Side-chain swaps in a nanobody against an Hpt domain-containing protein

The target is an Hpt domain-containing protein from Pseudarthrobacter.

Target sequence: MKEHMAIHAGGQVFDTAALTNLAEQLQSVTAARNYAEAFVDLLPERYEHILDALGNDDIPASLNAVLSLKANAHMVGSLAMEQTCQTLYRYVRAGDTSAAAQYAPLLSADIHAATEAIAEFLNAVPRWHDK

Starting nanobody, numbered sequentially rather than by an antibody scheme: QVQLQESGGGLVQAGGSLRLSCAGSGRPLSDYVIAWFRQAPGKEREFVSSIASTTDITVYRDSVKGRFTIARDNAANAVYLQMNSLKPEDTAVYYCAALDSETRTIYWGQGTQVTVSS

This is the structural model for those sequences.
Amino acid sequence: MKEHMAIHAGGQVFDTAALTNLAEQLQSVTAARNYAEAFVDLLPERYEHILDALGNDDIPASLNAVLSLKANAHMVGSLAMEQTCQTLYRYVRAGDTSAAAQYAPLLSADIHAATEAIAEFLNAVPRWHDK
Amino acid sequence: QVQLQESGGGLVQAGGSLRLSCAGSGRPLSDYVIAWFRQAPGKEREFVSSIASTTDITVYRDSVKGRFTIARDNAANAVYLQMNSLKPEDTAVYYCAALDSETRTIYWGQGTQVTVSS
Repeated sequence: MKEHMAIHAGGQVFDTAALTNLAEQLQSVTAARNYAEAFVDLLPERYEHILDALGNDDIPASLNAVLSLKANAHMVGSLAMEQTCQTLYRYVRAGDTSAAAQYAPLLSADIHAATEAIAEFLNAVPRWHDK
Repeated sequence: QVQLQESGGGLVQAGGSLRLSCAGSGRPLSDYVIAWFRQAPGKEREFVSSIASTTDITVYRDSVKGRFTIARDNAANAVYLQMNSLKPEDTAVYYCAALDSETRTIYWGQGTQVTVSS
């Protein structure tokens, strides 16, 4: 059974068990923390890349960028961002980069929610404090 | 439901400043993530900046970091984009958007023209 503790940053559900599972897989809380921090740090660049690829009607680049963000969102437990990426993926696979481009701005809300939730999780759970 | 009206655009010399306003009506802007996008002639719309609904967290496109500042004024039901050190490449129509992730709805303003002359 998947452990689920919802954090409603920006009205979105966040799976706090995801980072714990990553730390178990990596056998390192520090490695999982570094992954989560890097994920947040790279979100604006990943977002810009998706918007640029969609705007250029570059289907291969769009698929690659969206799937990459989706996988990272899954690993950190950002359920809403993962779902937004899945929707974008479906549009791009269907060849409808225009619909994808119209939908993609919702990632701005997902970015804020993920940034807030990850910061809160990393700072509120004692074993995740790394000095 | 929420309606957005941008203002504050205009013609400015390179190196100058402008402050754009996004005024909300119908619903409080504090219910939404507010984002600015821009679209230059012949180009696709691109993200500029966004501000969280309930915190001070802001996000900026890399090319505007340090020059643009987004700020929320809930008492005025408005969001502002202070644009400093403007460059000709900042010339575009600027749009604000209210993002409701619960309903997955995007509410767009009508846009305001910013033109930066060399």

All structures and binding outcomes here are computed predictions, not measurements.

We begin with V33L/S50R/I106F. In the starting binder, our first baseline, V33 rests against target A109 and H112, S50 hydrogen-bonds to target H112, and I106 lies on target P105 and L106. The variant is predicted to engage the target far less strongly than the baseline, and no reliable pose emerges. Each swap enlarges a contact residue, so crowding is plausible, but we cannot single one out.

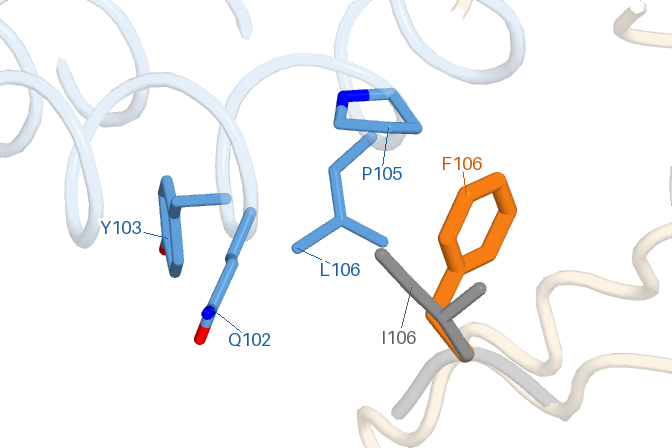
I106F laid onto the earlier pose near target Q102, Y103, P105 and L106, with the old side chain gray, the new one orange and target residues blue. Each close-up shows one of several predicted models, with close polar atoms joined by dashes; the discussion ignores those that don't recur across predictions.

Next is T54R in CDR2, where the threonine makes no lasting contact with the target. When it is modeled, the complex is destabilized. The arginine finds no steady partner either, so the contacts do not explain the loss. The baseline stands.

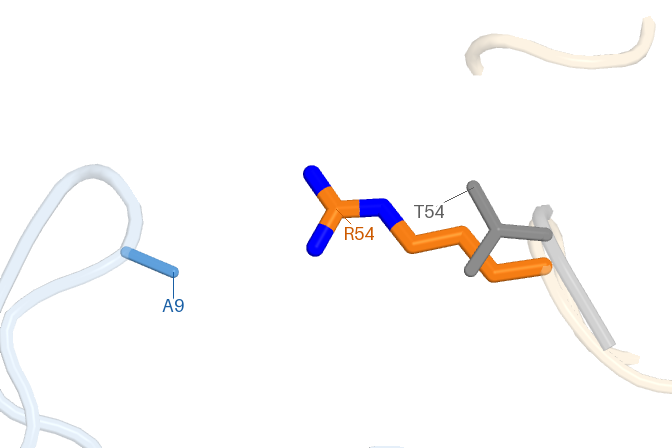
T54R, shown with target A9.

Consider P28S/L99V/S101Q. Binder P28 has no stable contact, L99 sits against target S108 and A109, and S101 grazes target G10, Q12 and A109. In the model, these swaps enhance binding, and they become the baseline. Binder S28 still has no partner, but V99 meets target P105, L106 and A109, while Q101 rests on A109 and hydrogen-bonds to its backbone. Binder F37 and A97 gain target A104 and P105, respectively. A closer nonpolar fit may outweigh two apparent costs: binder I57 leaves target E116, and binder D62 nears the like-charged target E48. No swap can take the credit alone.

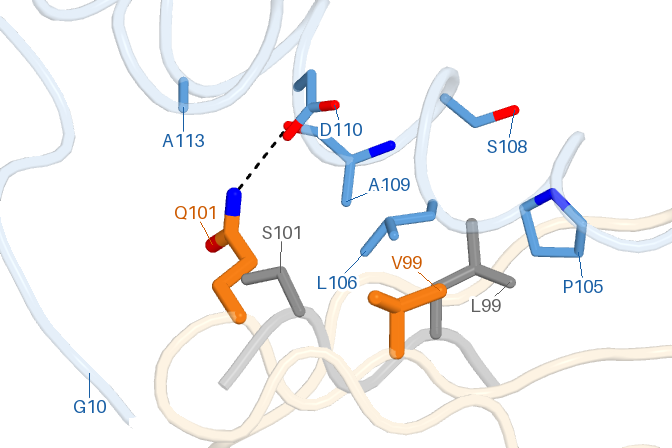
L99V and S101Q, with target residues including P105, L106, S108, A109 and D110.

In V33I/V59M/R104G, the binder's V33 starts against target A109 and H112, and its V59 against target P44 and H112. Its R104 lies along target Q83 and L106, hydrogen-bonds to T84 and forms a salt bridge with D110. The predicted effect is strongly affinity-reducing, with no dependable pose, so the swaps are dropped. Glycine can replace none of the arginine's side-chain interactions, though the enlarged neighbors of target H112 could also be responsible.

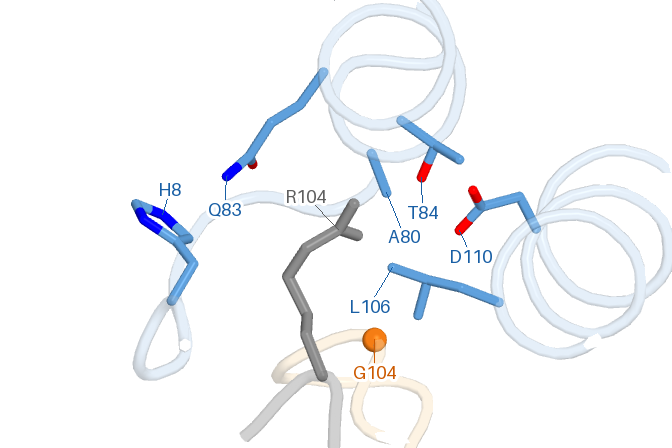
R104G laid onto the earlier pose, near target Q83, T84, L106 and D110.

S50Y changes only the serine that hydrogen-bonds to target H112. This variant is expected to bind far more weakly than the baseline, and the model cannot place it with confidence. Tyrosine keeps a hydroxyl but carries it on a large ring, which suggests that space here is tight. Serine stays.

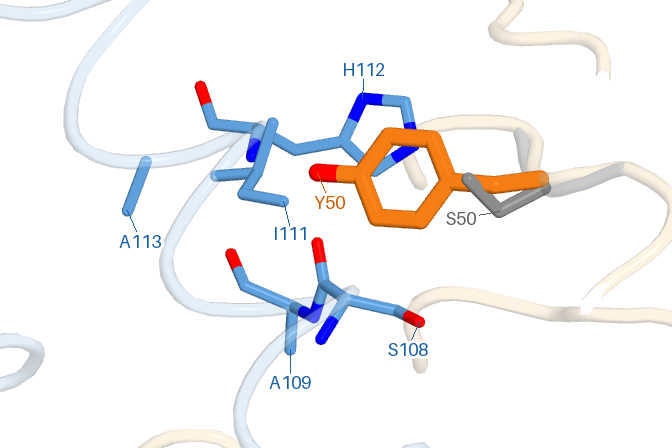
S50Y laid onto the earlier pose, beside target S108, A109, I111, H112 and A113.

A52G removes a methyl group that presses on target H112. The modeled complex is stabilized, and the swap joins the baseline. The glycine only brushes target H112 and E116, but binder S50 gains a hydrogen bond to target S108, and binder T54 gains one to target E116. Less bulk, or glycine's greater backbone freedom, probably lets CDR2 settle against the helix. Notice that a swap can act through its neighbors.

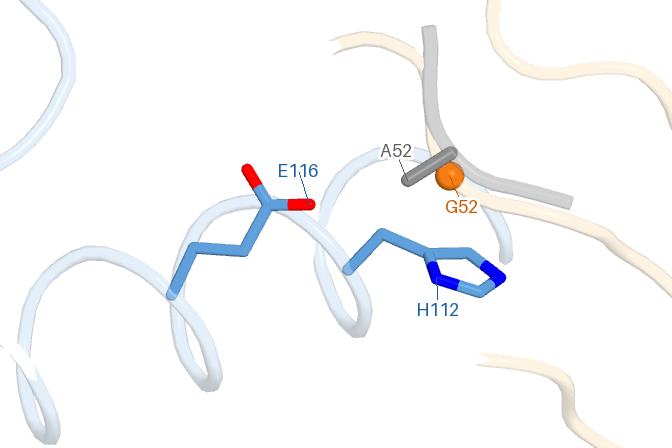
A52G, with target H112 and E116.

Now take S50D/I51V/G52F. Binder S50 hydrogen-bonds to target S108 and H112, I51 skims H112, and G52 skims H112 and E116. The computed result is severely impaired binding without a trustworthy pose, and we keep the baseline. A buried charge at binder position 50 or a ring at 52 could each be costly, but this variant cannot separate them.

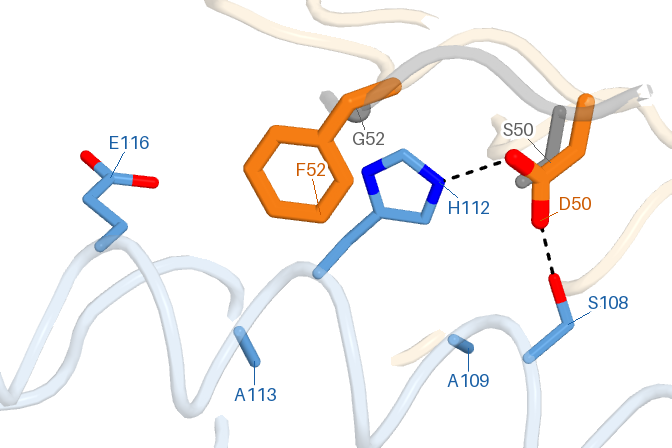
S50D and G52F, with target S108, A109, H112, A113 and E116.

A97F replaces an alanine that touches target P105. The prediction marks it as affinity-reducing, so it is set aside. The phenylalanine still touches that proline, but binder V99 no longer does, and binder F37 and S50 lose target A104 and S108, respectively. Aromatic rings often pack well on proline, yet this one may hold the surfaces apart.

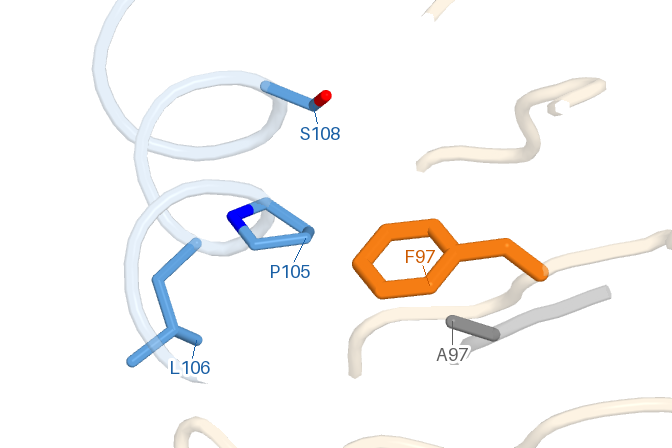
A97F, with target P105, L106 and S108.

T58N alters a CDR2 threonine that only grazes target H112. The variant is predicted to engage the target less strongly than the baseline, and is not kept. The asparagine has no steady contact, and binder R104 loses its packing on target Q83. These small changes explain little, though threonine may better support the local strand.

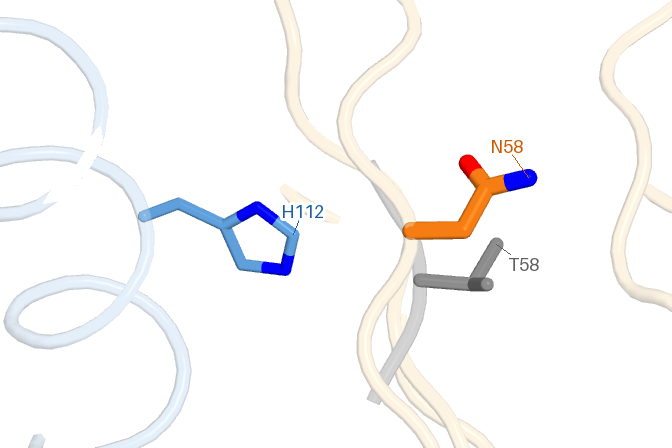
T58N, with target H112.

In A35T/G52L/T103S, the original A35 lightly touches target S108, G52 lightly touches target H112 and E116, and T103 has no stable partner. When these swaps are modeled, the complex is greatly destabilized and its pose is uncertain, so they are discarded. Leucine is a reasonable suspect, since even alanine fares worse than glycine at binder position 52, but the other swaps may contribute.

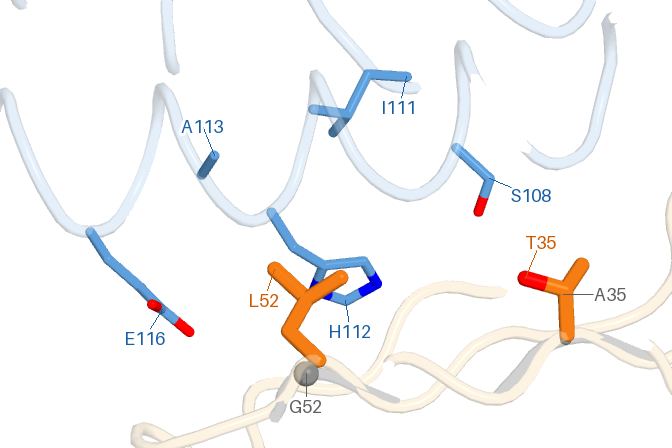
G52L and A35T laid onto the earlier pose, near target S108, I111, H112, A113 and E116.

V33F/G52Y/I106L changes the valine on target A109 and H112, the glycine near target H112 and E116, and the isoleucine on target P105 and L106. Modeled binding appears badly impaired, with no convincing pose, and the baseline holds. The new rings may crowd target H112, and we cannot judge the leucine separately.

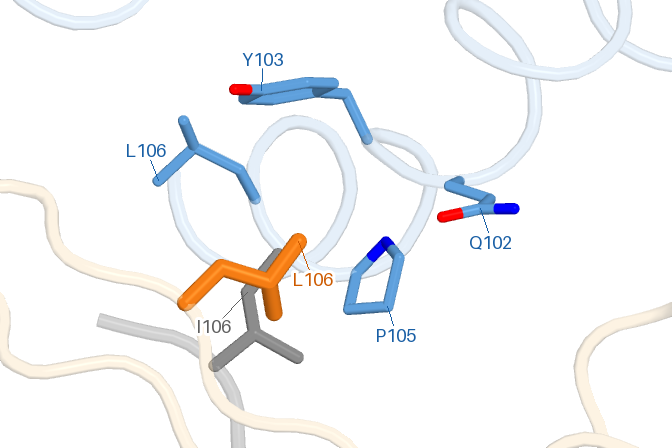
I106L, with target Q102, Y103, P105 and L106.

T103H changes a CDR3 threonine with no lasting target contact. It is computed to be roughly affinity-neutral and is not adopted. The histidine also lacks a partner. Binder V33 gains target S108 and binder Q101 bonds to target D110, while binder F37, S50 and A97 lose target A104, S108 and P105, respectively. These shifts may cancel or simply matter little, which cautions against blaming A97F's result on the losses the two share.

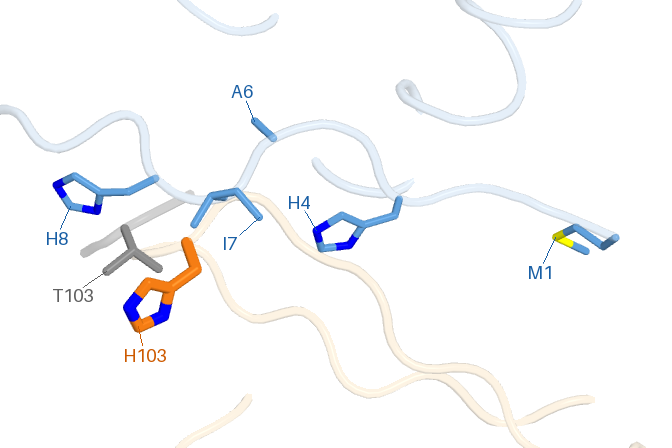
T103H, with target M1, H4, A6, I7 and H8.

T54R returns, this time on a baseline in which T54 hydrogen-bonds to target E116. The variant is predicted to bind more strongly, and it becomes the baseline. The arginine forms a salt bridge with target E120, and binder Q101 gains a hydrogen bond to target D110. Why does the same swap lose earlier? The intervening changes, perhaps A52G especially, probably position CDR2 so that the long, positive side chain can reach the glutamate.

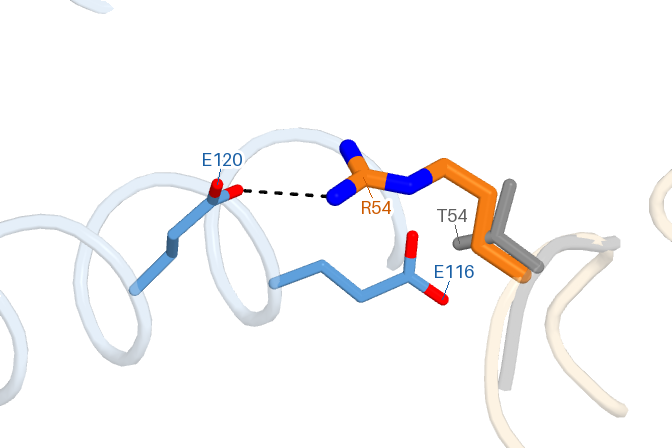
T54R, with target E116 and E120.

D31G removes a CDR1 aspartate that has no steady partner on the target. The modeled complex is about as stable as before, and the baseline is unchanged. Glycine makes no contact either. The bond from binder Q101 to target D110 disappears, so it seems dispensable.

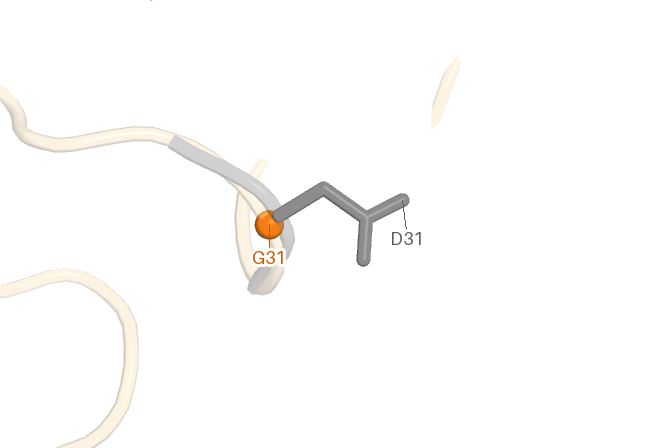
D31G, with no target residue close enough to be drawn.

D31G/D56N/E102S removes three acidic binder side chains, none in steady contact with the target. Predicted binding appears essentially unaffected, and the swaps are left behind. Binder S102 now touches target A9, and binder R54 adds a salt bridge with target E116. Extra contacts, then, need not bring a predicted gain.

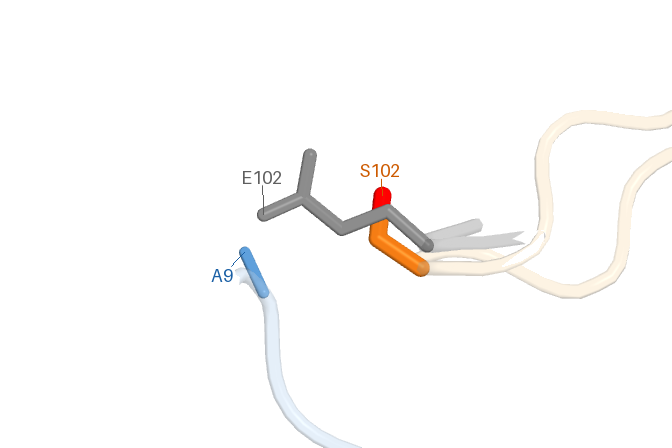
E102S, with target A9.

S50V/R54Y/R104A replaces the serine bonded to target S108 and H112, along with the arginines paired with target E120 and D110. The computed effect is affinity-reducing, and the baseline remains. The binder adopts a different pose, with V50 on target L26, Y54 on target S68 and A104 just reaching target Q25. Together, the lost polar interactions probably help specify the original site.

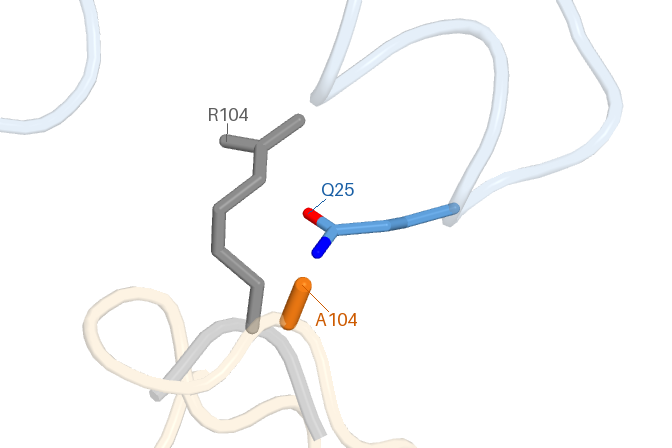
R104A with target Q25, the old binder laid onto the new pose.

I106W enlarges the isoleucine that rests on target P105. The variant is expected to engage the target far less strongly than the baseline, and is dropped. Tryptophan reaches target P105 and L106, but the pose shifts. Binder F47, R61 and D62 gain packing on target S108, L51 and E48, respectively, while binder F37, S50 and V59 lose target A104, S108 and P44. The bulky ring seems to lever the binder out of position.

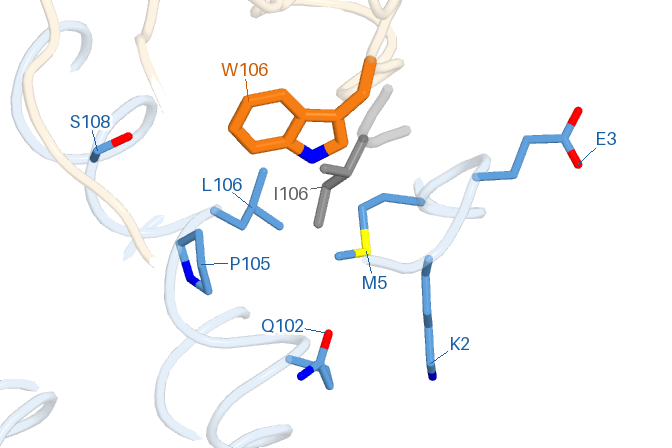
I106W, with target residues including Q102, P105, L106 and S108.

The best design overall carries P28S/A52G/T54R/L99V/S101Q. Its modeled interface is confident, and its predicted binding is far better than that of the starting nanobody.

Final sequence: QVQLQESGGGLVQAGGSLRLSCAGSGRSLSDYVIAWFRQAPGKEREFVSSIGSRTDITVYRDSVKGRFTIARDNAANAVYLQMNSLKPEDTAVYYCAAVDQETRTIYWGQGTQVTVSS

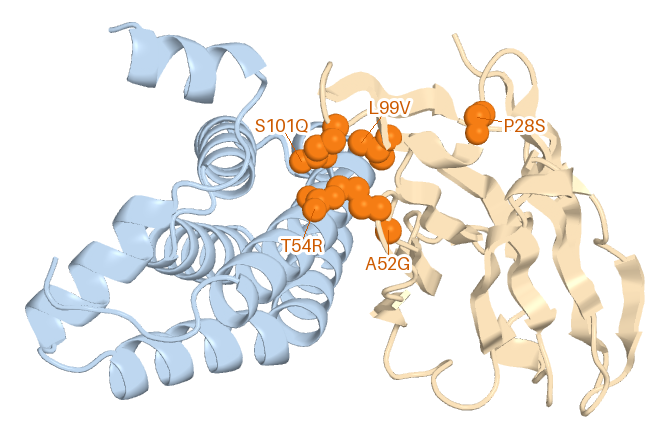
The whole final complex, with the target pale blue, the binder pale orange and side chains that differ from the start as orange spheres.

What does this target want? Around target P105, L106 and A109, the predictions favor compact nonpolar side chains: binder V33, A97, V99 and I106, flanked by the framework's F37 and W108, with Q101 alongside. Near target H112 they favor very small residues, a hydrogen-bonding serine at binder position 50 and glycine at 52.

At the edges, the models favor polar partners for the target's acids. Binder R104 pairs with target D110 and bonds to T84, binder T55 bonds to target E116, and binder R54 reaches target E120, though only in a suitable background. Binder R61 pairs with target E48 and D52, but is never varied here.

The predictions disfavor bulky rings at binder positions 50, 97 and 106, and asparagine at 58. Grouped swaps also argue, less directly, against enlarging positions 33 and 52 or removing R104. The swaps tried at binder positions 31, 56, 102 and 103 make little predicted difference.